# Reshaping a nanobody's interface with a DUF2007 domain

The starting design is a nanobody of 125 residues, which the modelling cannot place reliably on its target, a DUF2007 domain-containing protein from a candidate division WOR-3 bacterium. All structures and binding effects described here are computed, not measured.

Target sequence: MALKVLYKPKSEIEAITIQSFLESIGIKAFIRSYDLPYFDGIAKMMKAHWGEILVAEEDFEKANEFLKEFLSEKND

Starting nanobody: QVQLQESGGGLVQPGGSLRLSCAASGLTSSTVAIGWFRQAPGKEREFVAMILRRSGGTDYADSVKGRFTISRDNGKNTVYLQMDSLKPEDTAVYYCAAIRFFRDSYGNLLLFRSWGQGTQVTVSS

Residues are numbered sequentially along each chain, not by an antibody scheme. Every substitution is in the nanobody, and each mutant is built on and compared with the template, the best design so far.

## The CDR3 and CDR2 loops

The I99V+F101Y substitutions are predicted to reduce affinity for the target. Both lie in CDR3: valine shortens one hydrophobic side chain, while tyrosine adds a hydroxyl to an aromatic ring. Neither mutant nor template has a dependable pose, so contacts cannot explain the decline.

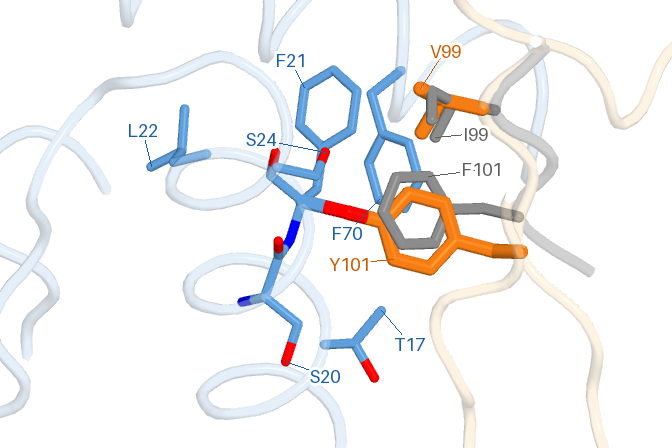
I99V+F101Y near target T17, S20, F21 and F70, with the old binder laid onto the new pose, old side chains in gray, new ones in orange and target residues in blue. Only one of the repeated predictions is pictured each time, with dashes for its possible hydrogen bonds; only those that persist from model to model count as bonds in the text.

The I99V+F101I variant is expected to leave the nanobody less able to bind. Position 101 stays hydrophobic but trades its flat ring for a branched chain. Placement remains uncertain, and the effects of the two substitutions cannot be separated.

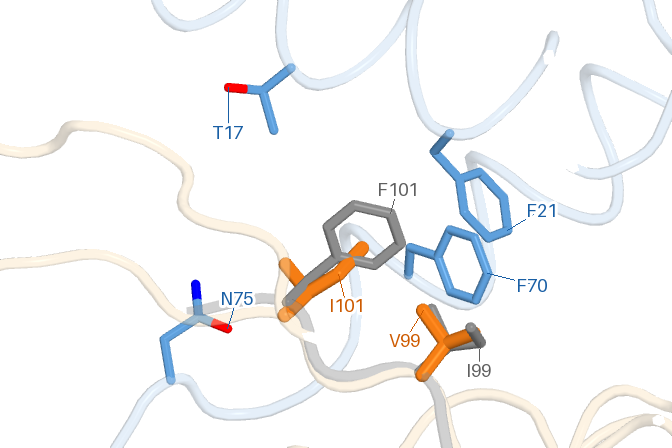
I99V+F101I with target T17, F21, F70 and N75.

Variant L52P+N108P is computed to be affinity-lowering. It puts proline into both CDR2 and CDR3, restricting the backbone and removing its hydrogen-bond donor at each site. That could distort either loop, though there is no settled pose against which to check the idea.

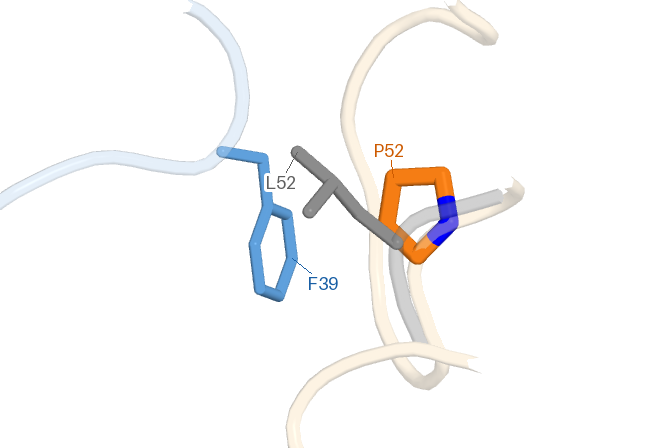
L52P near target F39, with the old binder laid onto the new pose.

The F101L+L109I mutant is expected to bind less tightly than the template. These CDR3 substitutions preserve hydrophobic character while altering shape. The nanobody still finds no definite position, leaving the cause open.

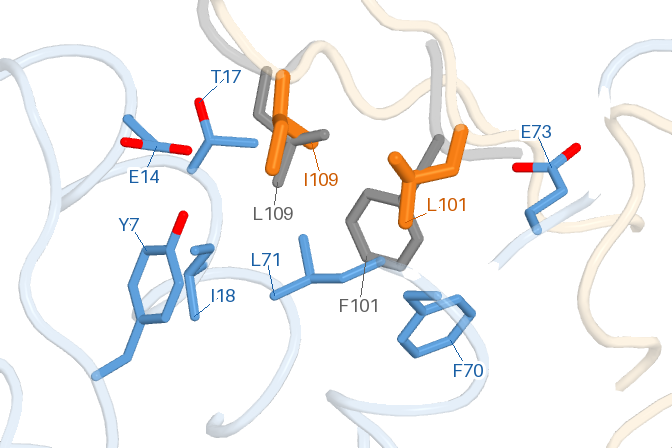
F101L+L109I with target E14, T17, I18, F70 and L71.

The M50V+R103Y substitutions reduce predicted affinity. A flexible methionine in CDR2 becomes a short, branched valine, and a positive charge in CDR3 gives way to an aromatic ring. Again no trustworthy contacts emerge, and the starting design remains the template.

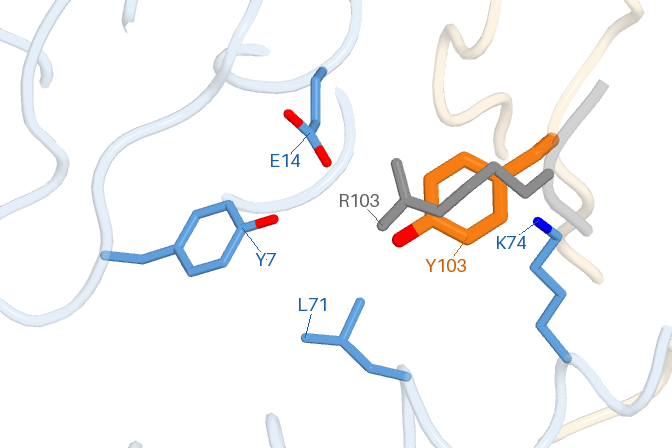
R103Y with target Y7, E14, L71 and K74.

The D59R+L111F variant is predicted to leave the nanobody better able to bind. A well-defined pose now appears. In CDR2, R59 hydrogen-bonds to the backbone of target I25 and G26, where a helix runs into a loop, and lies against target I27 and F66. In CDR3, F111 rests on the helical target residues T17, S20 and F21.

The chemistry is plausible at both sites. Arginine offers reach and donors for backbone carbonyls, which aspartate lacks, while phenylalanine presents a broad face to a partly aromatic surface. Neither can be credited alone, and both pass into the new template.

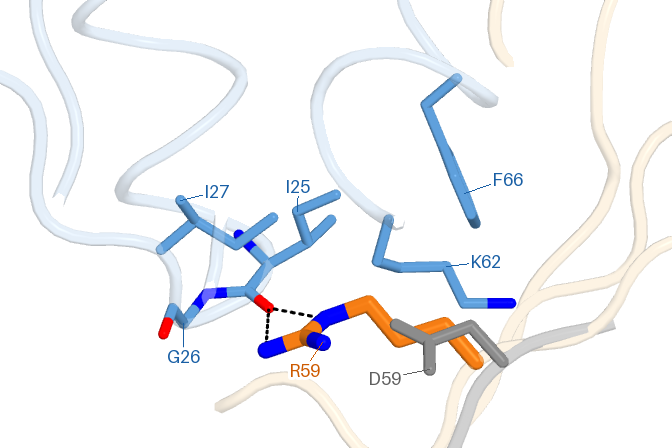
D59R with target I25, G26, I27, K62 and F66.

## Loop contacts along the target's helices

Variant L109Y is predicted to be affinity-lowering. In the template, CDR3 residue L109 nestles against target E14 and I18; with tyrosine, the pose becomes unreliable. A larger, rigid ring with a polar tip probably fits this spot less well than leucine.

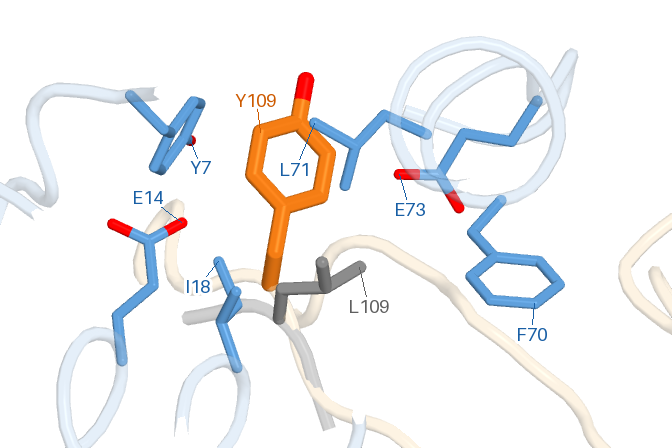
L109Y with target Y7, E14, I18, F70 and L71.

The S55V+L109V mutant is expected to bind far less tightly than the template. CDR2 residue S55 normally hydrogen-bonds to target E69 through both its backbone and its hydroxyl. Valine removes that hydroxyl, while the valine at 109 has less reach toward target E14 and I18. Either change could contribute to the loss of a defined pose.

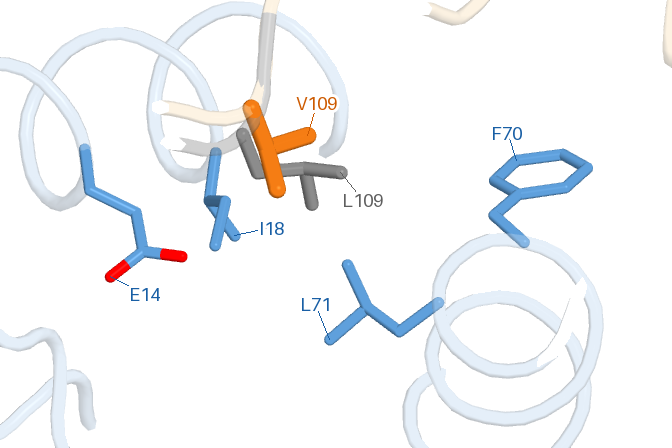
L109V with target E14, I18, F70 and L71.

The L52E+S55A substitutions are predicted to reduce affinity sharply. The template's L52 lies against target F66 and E69, so glutamate would bring a negative charge beside both a hydrophobic ring and another acid. Alanine also strips position 55 of its hydroxyl. The model no longer settles on a placement, perhaps because both substitutions disturb the grip around target E69.

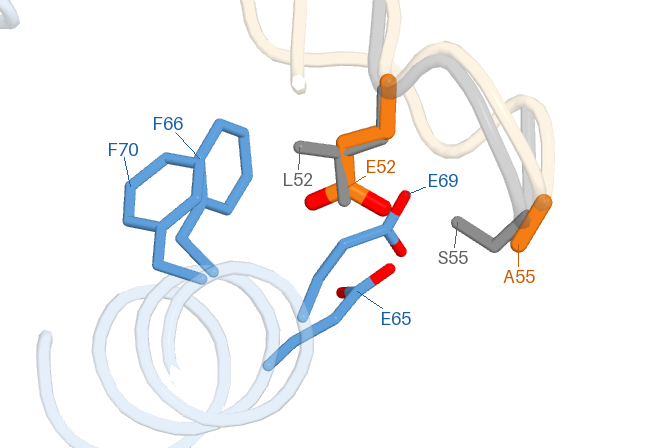
L52E+S55A near target E65, F66, E69 and F70, with the variant laid onto the earlier design's pose.

The L110I variant is expected to leave the nanobody about as able to bind as before. CDR3 residue L110 only grazes target I13 and T17, and isoleucine makes no consistent contact. The nanobody's F111 also slips off target S20, with little apparent cost. Position 110 seems peripheral, and the template keeps leucine.

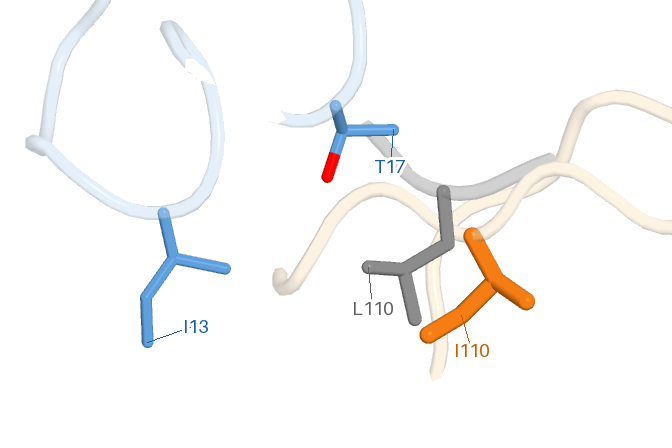
L110I with target I13 and T17.

Variant F101L+G107K is computed to be affinity-lowering. In the template, F101 touches the target's aromatic F21 and F70, whereas G107 has no stable partner. The mutant's pose is uncertain. Shrinking the ring to leucine or replacing a flexible glycine with a long, charged lysine could each unsettle CDR3.

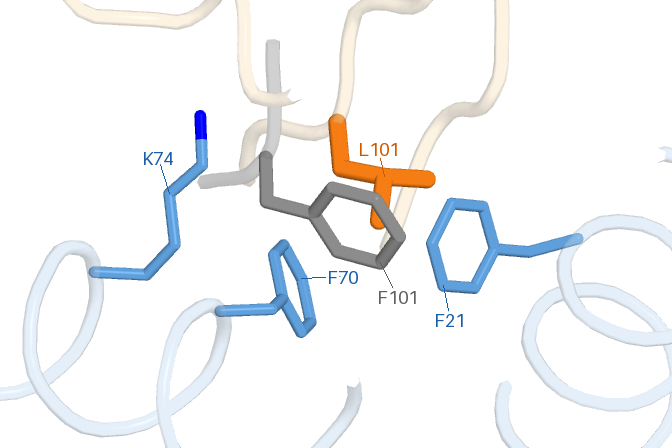
F101L with target F21, F70 and K74.

## CDR1, CDR2 and CDR3 around the target's C-terminal region

The V32K mutant is expected to bind more tightly than the template. In CDR1, valine touches target F70. Lysine retains this contact and adds a hydrogen bond to the backbone of target S72, just beyond the helix. Its hydrocarbon stem can lie along the ring while its amine reaches a polar partner, which probably outweighs the loss of contact between the nanobody's F111 and target S20. V32K joins D59R+L111F in the template.

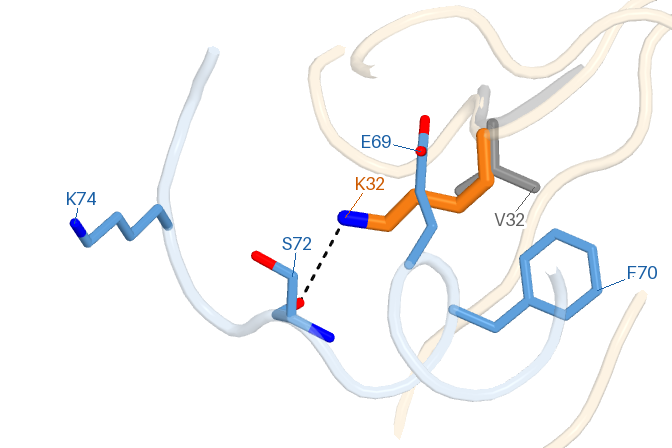
V32K with target E69, F70, S72 and K74.

The K32H+S55D substitutions greatly reduce predicted affinity. The pose that brought K32 to target F70 and S72, and S55 to target E69, is no longer secure. Histidine lacks lysine's reach, and aspartate would set a negative charge beside target E69. Every replacement of S55 so far accompanies a large predicted loss, although none is tested alone.

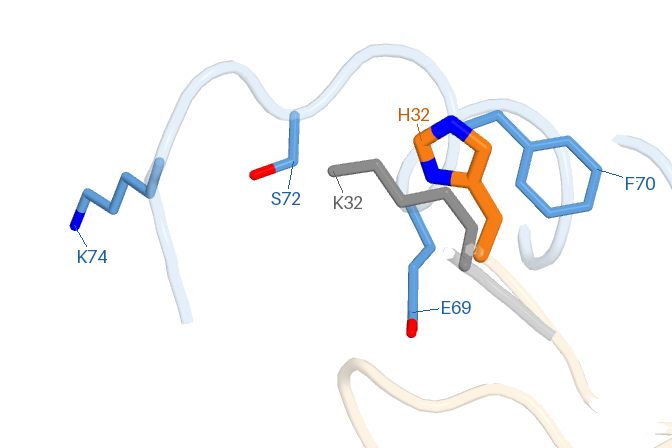
K32H near target E69, F70, S72 and K74, with the variant laid onto the earlier design's pose.

The G57A+F101L variant is predicted to leave the nanobody much less able to bind. G57 in CDR2 brushes target E65 and F66, but alanine makes no lasting contact. L101 keeps target F70 and loses F21, while the nanobody's I99 gains contact with target F70.

Within CDR2, L52 parts from target E65, and T58 loses its backbone hydrogen bond to target K62. The added methyl at 57 may shift this loop, but its effect cannot be separated from that of F101L.

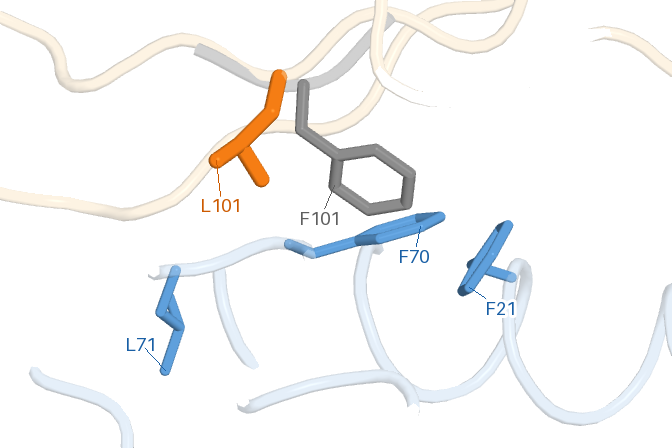
F101L with target F21, F70 and L71.

Variant F101P is predicted to be affinity-lowering. Proline maintains contact with target F70 but no longer reaches F21. The nanobody's I99 and F111 both pick up contact with target F70, yet in this setting the rearrangement apparently does not make up for the missing aromatic ring.

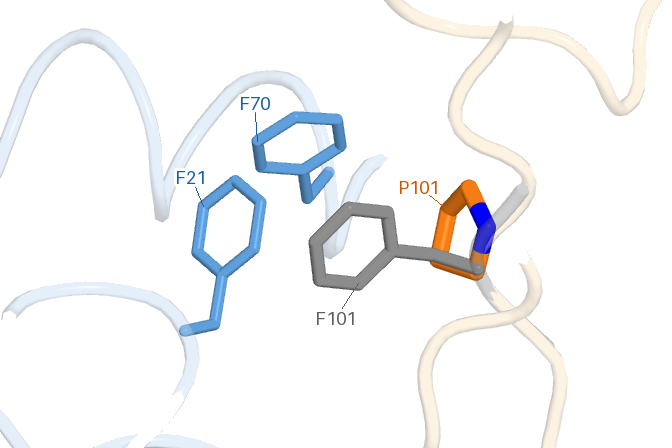
F101P with target F21 and F70.

The L52I+G107S mutant is expected to bind less tightly than the template. L52 spans target E65, F66, E69 and F70, whereas isoleucine retains only F66 and E69. S107 gives up glycine's faint contact with target K10 and E14.

The nanobody's F111 regains target S20, but M50 leaves target F21, and the backbones of R53 and S55 lose their hydrogen bonds to target E69. Branching closer to the backbone at 52 may displace CDR2, although G107S could also contribute.

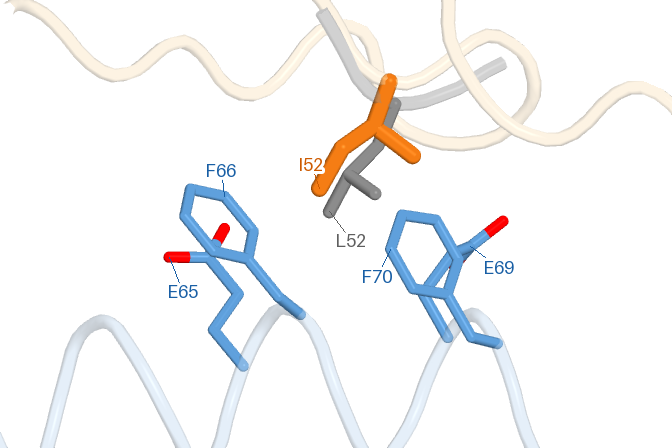
L52I with target E65, F66, E69 and F70.

The S29H substitution is predicted to be roughly neutral for affinity. This CDR1 serine skims target N75 and D76, and histidine makes fuller contact with N75. These residues form the very end of the target chain, where mobility may limit the value of extra contact. The template retains serine.

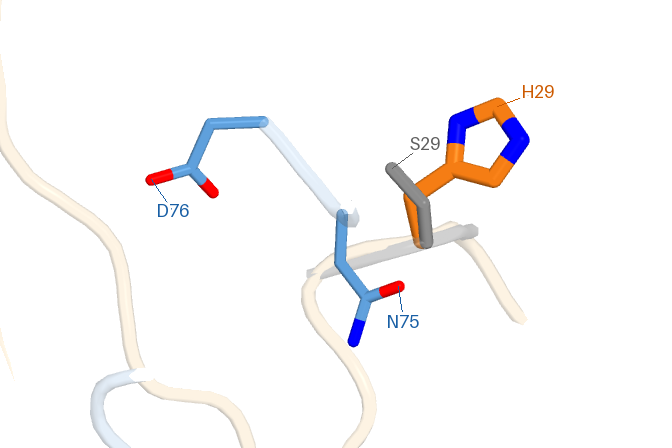
S29H with target N75 and D76.

The I99T+F101P variant is predicted to leave the nanobody far better able to bind. T99 preserves isoleucine's contact with target F21, while P101 touches target F70 but lacks phenylalanine's contact with F21. Elsewhere in the nanobody, K32 gains a further hydrogen bond to target S72, N108 meets target I13, and L109 reaches target T17. Meanwhile M50 loses target F21, L52 loses target F70, and R103 loses a hydrogen bond to target Y7.

Because F101P alone is unfavorable on the same template, I99T makes the difference when proline is present. Whether threonine would help without proline is untested. The smaller, more polar side chain may let CDR3 settle differently, but the contacts do not clearly explain so large a gain. Both substitutions are retained.

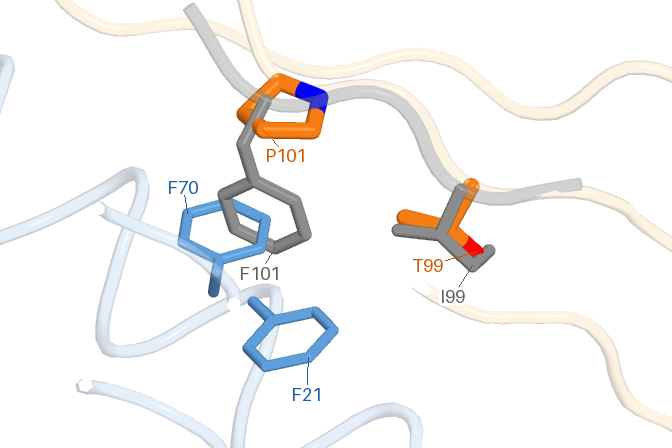
I99T+F101P with target F21 and F70.

## The assembled interface

The best design overall carries V32K+D59R+I99T+F101P+L111F. It has a confidently modelled interface and is predicted to bind far better than the starting nanobody.

Final nanobody: QVQLQESGGGLVQPGGSLRLSCAASGLTSSTKAIGWFRQAPGKEREFVAMILRRSGGTRYADSVKGRFTISRDNGKNTVYLQMDSLKPEDTAVYYCAATRPFRDSYGNLLFFRSWGQGTQVTVSS

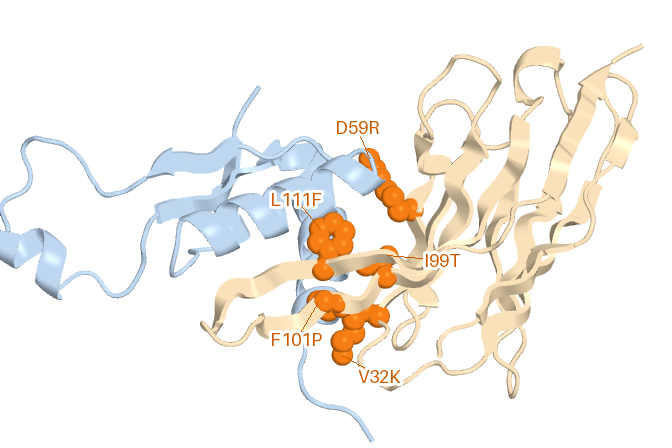
The whole final complex, with the target in pale blue, the nanobody in pale orange and side chains that differ from the start as orange spheres.

## What this target wants from a binder

The predictions favor hydrophobic cover over the target's helical face, especially I18, F21, I25, F66 and F70. In the nanobody, L109 covers target E14, T17, I18 and L71, and the aromatic F111 spans target T17, S20, F21 and F70. M50 and L52 meet target F66, while framework F47 lies against target S24 and I25. The compact T99 and P101 are favored as a pair, touching target F21 and F70 respectively.

Around that patch, the models favor hydrogen-bond donors with suitable reach. The nanobody's long K32 engages target S72 and N75, and R59 reaches the backbone of target I25 and G26. The small S55 hydroxyl and the backbone of residues 53 to 55 hold target E69. R103 forms a salt bridge with target E14, and R113 hydrogen-bonds to target S24.

The predictions disfavor tyrosine at nanobody position 109 and proline at 101 while I99 remains. With less certainty, since the evidence comes from paired substitutions, they also argue against acids near target E69 and against replacing L52, S55 or the glycines at 57 and 107. The substitutions tried at peripheral positions 29 and 110 offer little predicted benefit.